# Side-chain swaps in a minibinder against the endoribonuclease YbeY

A surface that mixes greasy and polar groups poses a double problem: a binder must cover the exposed hydrocarbon while offering partners to the polar atoms it shields from water. The site considered here, on the endoribonuclease YbeY from Verrucomicrobiota, is such a surface, with phenylalanines and valines lying among histidines, carboxylates and strand backbone. All structures and effects described below come from computation and not from experiment.

Target sequence: MRPELIVGNNQERLEIPESWLITLEKGGALAAGEILLKHVVIEDAPLLEHECVEIALVDDETSARVHEQFMGIEGETDVITFHHGEIVIGVEVAFKQAAENGEPPLRELFRYIVHGLLHLAGHEDEDPADRERMEAAQEPLVARLWPEIDVLA

Starting minibinder, 67 residues: RKSFIEKVLEAIEAYEAGNLSKEQVRFLRRALRAIAGRNFPLEEVAEIPDEEIPERFREFLKNYARI

The binder meets the target mainly through its first helix, its fourth helix and its C-terminal tail. Each step makes one or more swaps in the parent, the best design so far, and is compared with it.

## Step 1: R1L, F4H, E6T and R58K

The variant with R1L, F4H, E6T and R58K is predicted to bind far more weakly than the parent. In the first helix, His4 trades phenylalanine's packing on target His84 for hydrogen bonds to target Glu54 and Glu86, while Thr6 loses glutamate's hydrogen bond to target Asn10 and its packing on Thr62. Lys58, in the fourth helix, gives up arginine's hydrogen bond to target Gln69. Position 1 only grazes the target either way. No single swap can be blamed.

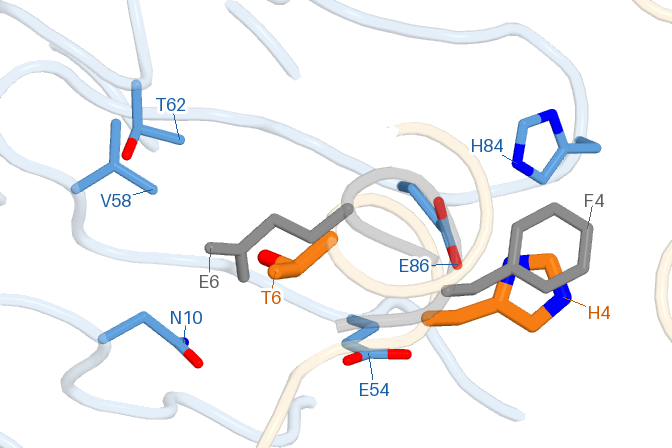
F4H and E6T near target Asn10, Thr62, His84 and Glu86, with old side chains gray, new ones orange and target residues blue. The close-ups each come from a single predicted structure, whose polar contacts are dashed; the text counts only contacts that most of the models share.

## Step 2: S3W

With S3W, the binder is expected to bind less tightly. Ser3, just before the first helix, hydrogen-bonds to target Glu86; tryptophan instead spreads over target Asn10, Ala56, Val58, Thr62, Glu86 and Val88. Meanwhile binder Glu6 loses its hold on Asn10 and Thr62, suggesting that the large ring crowds out a neighbour.

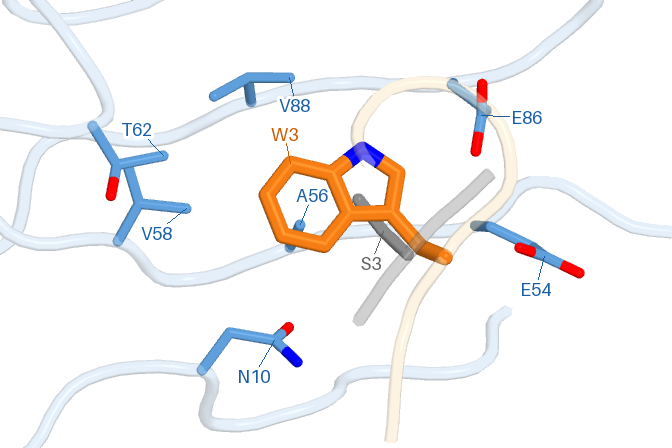
S3W among target Asn10, Ala56, Val58, Thr62, Glu86 and Val88.

## Step 3: E16F, I35V, R58E and R66V

The model estimates that E16F, I35V, R58E and R66V together diminish binding. Phe16 cannot make glutamate's hydrogen bond to target Gln69, though Glu58 preserves the one arginine made there, and Val35 still rests on target His84. In the tail, Val66 keeps the backbone pairing with target Thr81 but forfeits the salt bridge to Glu124. The lost polar contacts are plausible causes.

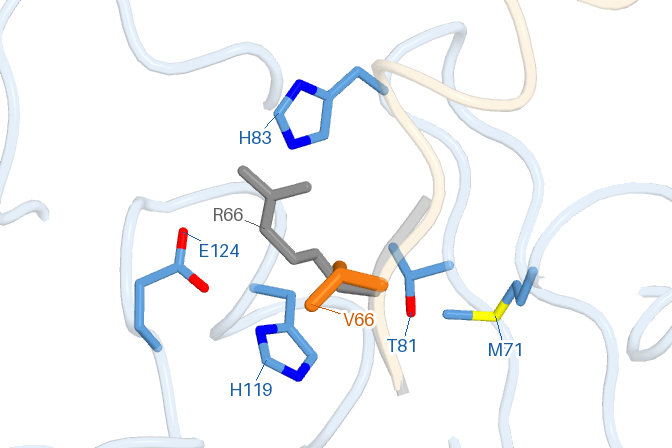
R66V beside target Thr81, His119 and Glu124.

## Step 4: R38K

The R38K variant and the parent are predicted to bind about equally. Arg38, in a binder loop, forms a salt bridge with target Glu49, whereas lysine finds no lasting partner. This ion pair seems to be worth little, perhaps because water competes well for both charges. The parent stays.

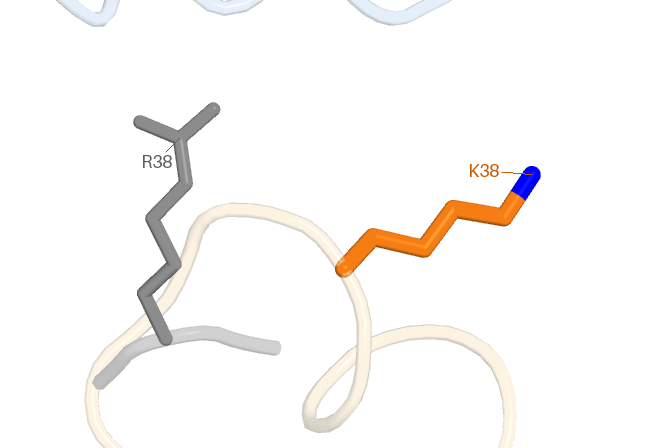
R38K, with the old binder laid onto the new pose and no target residue close enough to draw.

## Step 5: I67Y

With I67Y, weaker binding is expected. The binder's terminal isoleucine packs against target His67 and Met71, and its backbone hydrogen-bonds to target His115 and His119. Tyrosine keeps Met71 and reaches Ile73 and Ile80, but loses His67 and the bond to His115. The ring may be too bulky to let the chain end seat as before.

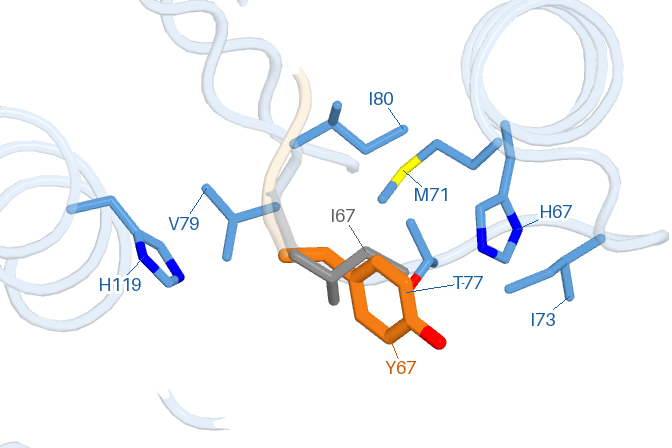
I67Y among target His67, Met71, Ile73, Ile80 and His119.

## Step 6: I35V

By the model's estimate, I35V leaves binding essentially unchanged. Both branched side chains pack against target His84 from the binder's second helix, so isoleucine's extra carbon appears dispensable. The parent is kept.

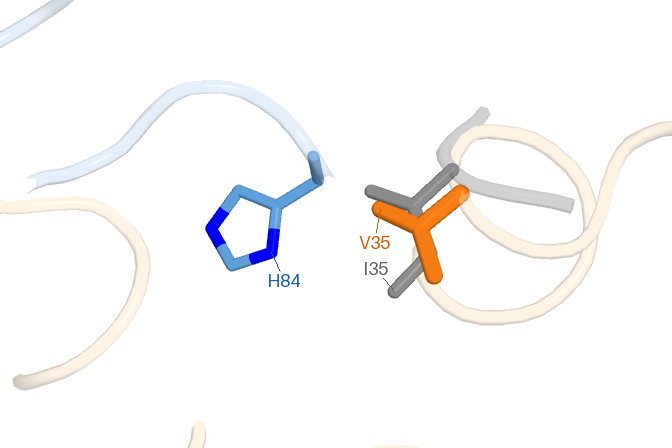
I35V next to target His84.

## Step 7: E6H

The E6H variant is predicted to bind much more weakly than the parent. Histidine still lies against target Thr62 but drops glutamate's hydrogen bond to Asn10. Binder Ser3 also releases target Glu86, and binder Ile12 leaves Phe70. The ring apparently changes how the whole first helix sits, and new packing on target Val66 does not compensate.

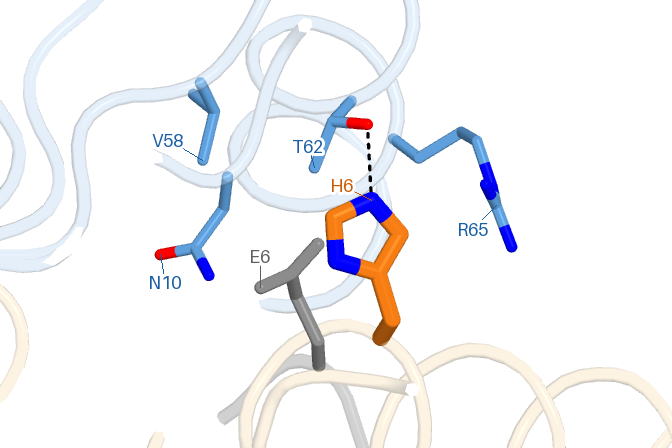
E6H near target Asn10 and Thr62.

## Step 8: L61V

With L61V, the binder is expected to bind far less tightly. Leu61, in the fourth helix, packs on target Phe70 and Phe82. Valine touches both too, so the contacts alone do not explain so large a loss. Being shorter and less suited to a helix, it may fill the space against these rings less snugly.

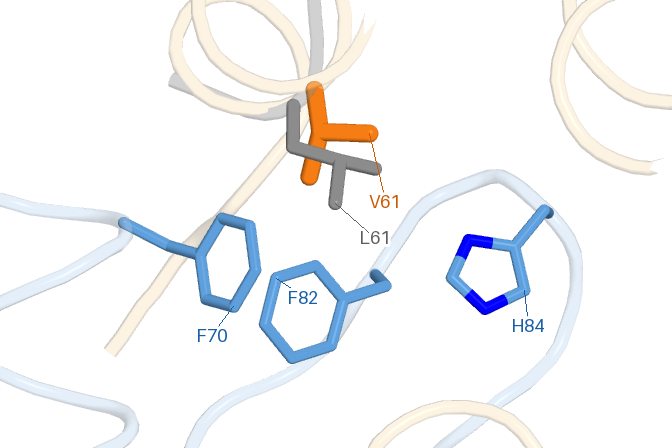
L61V against target Phe70 and Phe82.

## Step 9: E6D

The model estimates that E6D sharply diminishes binding. Aspartate keeps the charge but is one methylene shorter, so it misses target Asn10 and only brushes Thr62. Binder Ser3, Phe4 and Ile5 each lose contact as well, with target Glu86, His84 and Phe70 respectively. Together with E6H, this suggests that glutamate's reach and shape help position the helix.

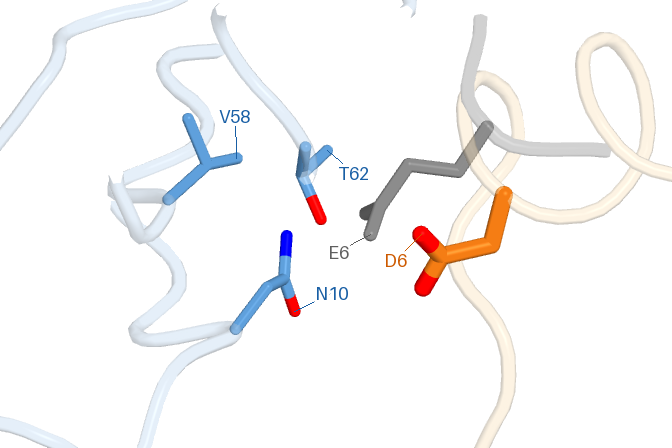
E6D near target Asn10, Val58 and Thr62.

## Step 10: S3A

The S3A variant is predicted to bind about as well as the parent, which stays. Alanine gives up serine's hydrogen bond to target Glu86, and binder Glu6 loses its bond to Asn10, while binder Ile5 gains packing on target Val66 and Val88. Small size may matter more here than the hydroxyl. The Asn10 bond alone is also unlikely to explain the sensitivity of position 6.

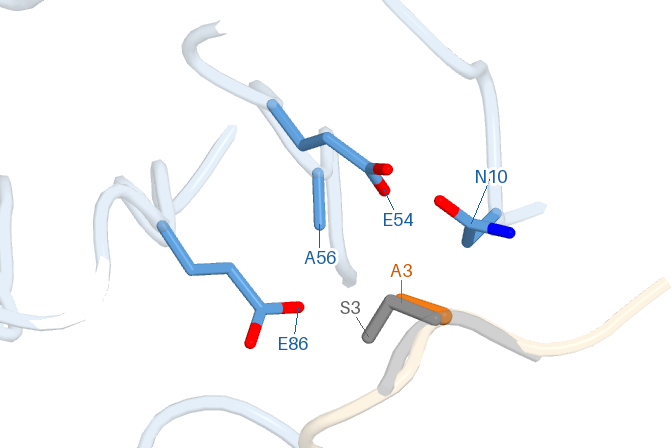
S3A near target Asn10, Ala56 and Glu86.

## Step 11: S3D, I5F, E6Y and R66Q

With S3D, I5F, E6Y and R66Q, much weaker binding is expected. Asp3 leaves the like-charged target Glu86. Phe5 packs on target Val66 and Val88 but abandons isoleucine's contacts with Phe70, Phe82 and Glu86, while Tyr6 bonds to the backbone of target Asn10. Gln66 replaces the salt bridge to target Glu124 with hydrogen bonds to His83 and His119. The cost cannot be divided among the swaps.

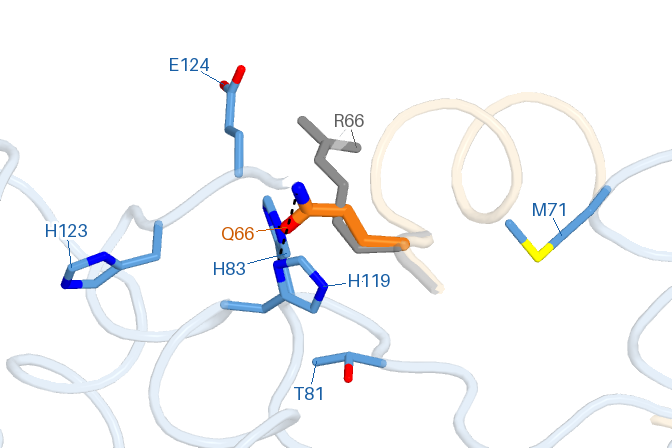
R66Q among target Thr81, His83, His119 and Glu124.

## Step 12: S3N, V8I, E10R and I12S

In the model, S3N, V8I, E10R and I12S together greatly diminish binding. No reliable bound arrangement emerges, so the new contacts are unknown. In the parent, binder Val8 and Glu10 hardly meet the target, Ser3 bonds to target Glu86, and Ile12 covers target Gln69 and Phe70. Removing that hydrophobic cover is one possible cause.

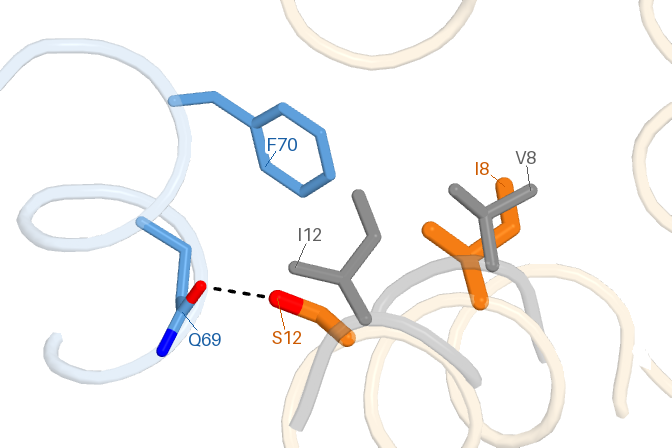
I12S and V8I with target Gln69 and Phe70.

## Step 13: I5L, N19D, L32F and R56F

The variant with I5L, N19D, L32F and R56F is predicted to match the parent roughly, and is not adopted. Binder positions 19, 32 and 56 stay clear of the target. Leu5 retains the packing on target Phe70 and Phe82 and the backbone bond to Glu86, and adds Val66, so either aliphatic isomer seems to suit this patch.

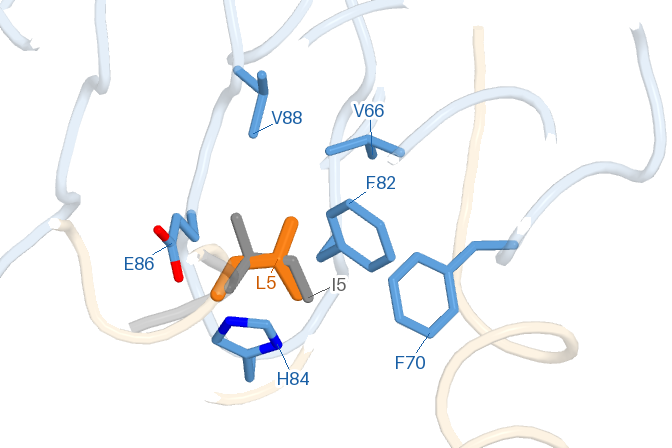
I5L among target Val66, Phe70, Phe82 and Glu86.

## Step 14: R66Y

With R66Y, the binder is expected to bind less tightly. Tyrosine keeps the backbone pairing with target Thr81 and the packing on His119, and adds a hydrogen bond to His83. Like valine and glutamine before it, however, it cannot form the salt bridge to target Glu124. This isolated swap suggests that arginine's charge is valuable here.

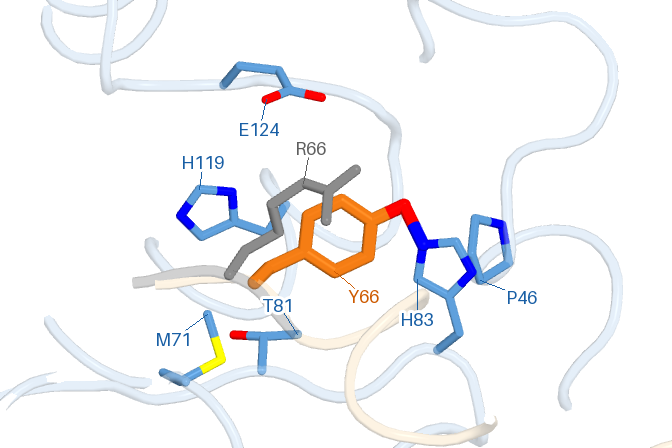
R66Y among target Thr81, His83, His119 and Glu124.

## Step 15: R1F, F4W, K62E and I67R

The model estimates that R1F, F4W, K62E and I67R strongly diminish binding. Phe1 still skims target Asn10, Trp4 stays on His84, and Glu62 stays on Phe70. Arg67 exchanges packing on target His67 and Met71 for a hydrogen bond to Thr77 and a salt bridge to Asp78. Binder Ile5 also comes away from target Phe70 and Phe82, which may matter, though the responsible swap is unclear.

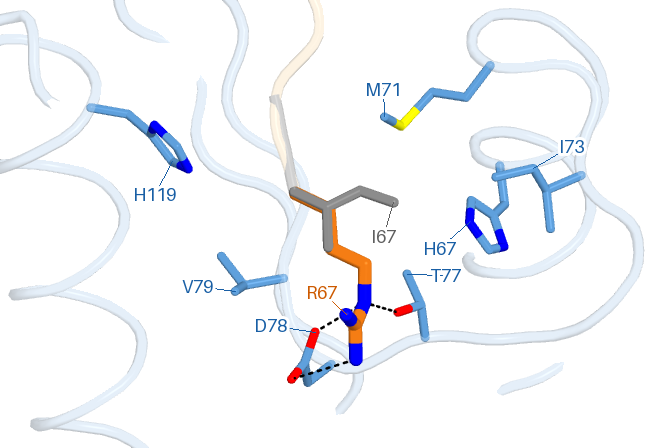
I67R near target His67, Met71, Thr77 and Asp78.

## Step 16: I67N

The I67N variant is predicted to bind tighter than the parent. Asparagine preserves the packing on target Met71 and the backbone bonds to His115 and His119, while adding hydrogen bonds to target His67, Thr77 and the backbone of Val79. Its compact amide, both donor and acceptor, seems to satisfy polar groups that isoleucine cannot, without the bulk of tyrosine or arginine. This variant becomes the parent.

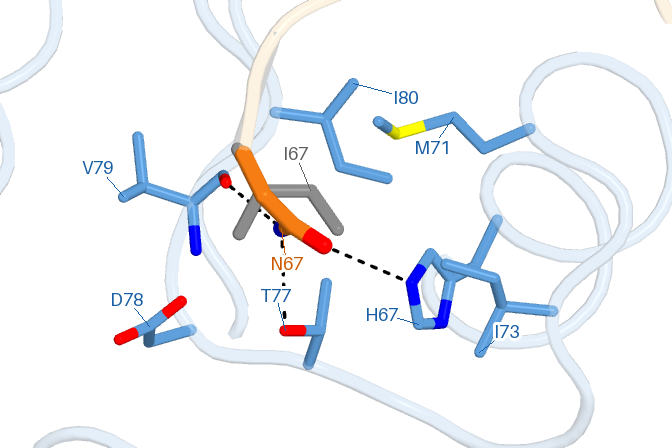
I67N among target His67, Met71, Thr77 and Val79.

## Step 17: F4I, E6D, E13Q and E16D

With F4I, E6D, E13Q and E16D, the binder is expected to bind far less tightly than the Asn67 parent. Ile4 only grazes target His84, and Asp6 loses Asn10 and Thr62. Neutral Gln13 gives up the salt bridge to target Arg65, and the shorter Asp16 no longer bonds to Gln69. E6D was costly alone and probably contributes again.

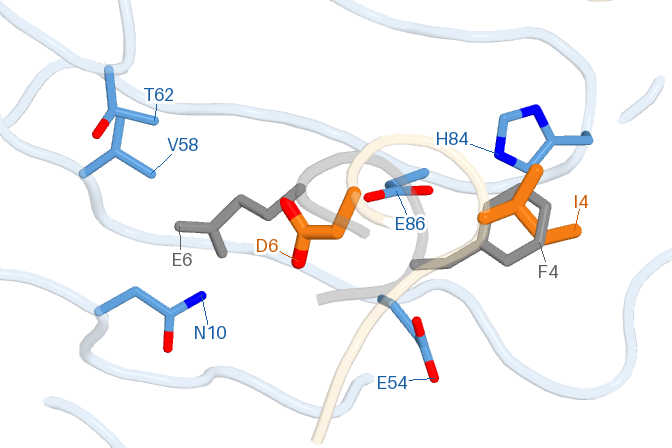
E6D and F4I near target Asn10, Thr62, His84 and Glu86.

## Step 18: F4L, I35V, R38K and Y64H

The model estimates that F4L, I35V, R38K and Y64H together boost binding. Leu4 touches target His84 more lightly than phenylalanine, while Val35 stays against it and binder Ile5 gains His84 and Val66 but leaves Phe70. Lys38 pairs with target Glu49, whereas this parent's arginine pairs with Asp44. His64 keeps tyrosine's packing and backbone pairing with target His83. I35V and R38K were each neutral in the starting design, and the contacts do not clearly explain the gain. All four swaps are carried forward.

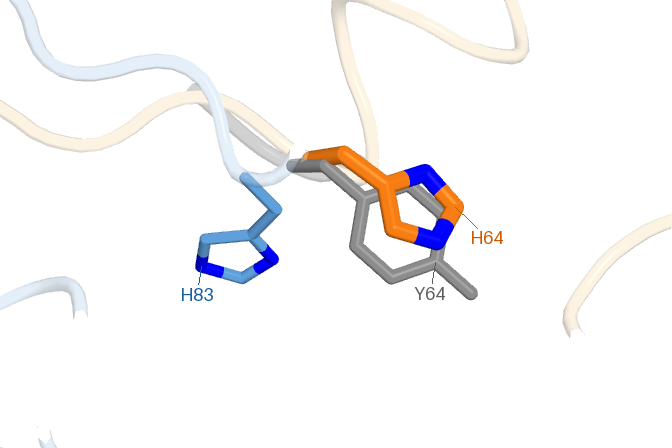
Y64H beside target His83.

## The resulting design

The best design carries F4L, I35V, R38K, Y64H and I67N. Its interface is modelled with confidence, and it is predicted to bind more tightly than the starting design.

Final sequence: RKSLIEKVLEAIEAYEAGNLSKEQVRFLRRALRAVAGKNFPLEEVAEIPDEEIPERFREFLKNHARN

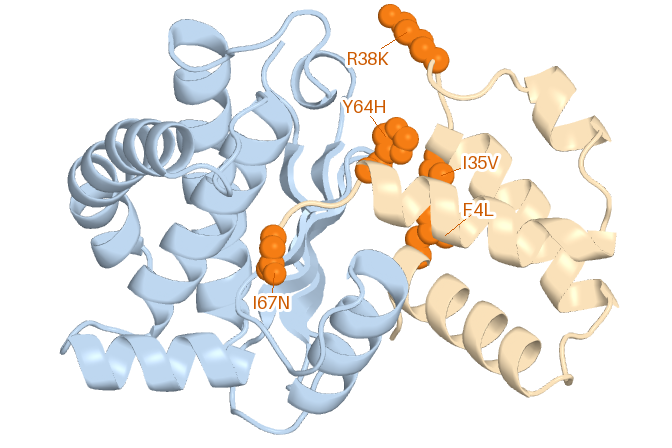
The whole final complex, with the target pale blue, the binder pale orange and the side chains that differ from the start as orange spheres.

## What the target wants from a binder

The predictions favor aliphatic cover for the patch around target Phe70 and Phe82: leucine at binder position 61, isoleucine or leucine at 5, and probably isoleucine at 12. Along the first helix they favor glutamate at position 6, facing target Asn10 and Thr62, and a small residue at 3. Binder Glu13, Glu16 and Arg58 supply partners for target Arg65 and Gln69, although none was changed alone.

Near the C-terminus, the favored binder pairs the backbone of positions 64 and 66 with target His83 and Thr81, offers Arg66 to target Glu124, and ends in a small amide, Asn67, that bonds to target His67, Thr77 and Val79. Binder positions 35 and 38 tolerate conservative swaps. The predictions argue against bulky rings at positions 3 and 67, shortening Leu61, replacing Glu6 even with aspartate, and removing the charge of Arg66.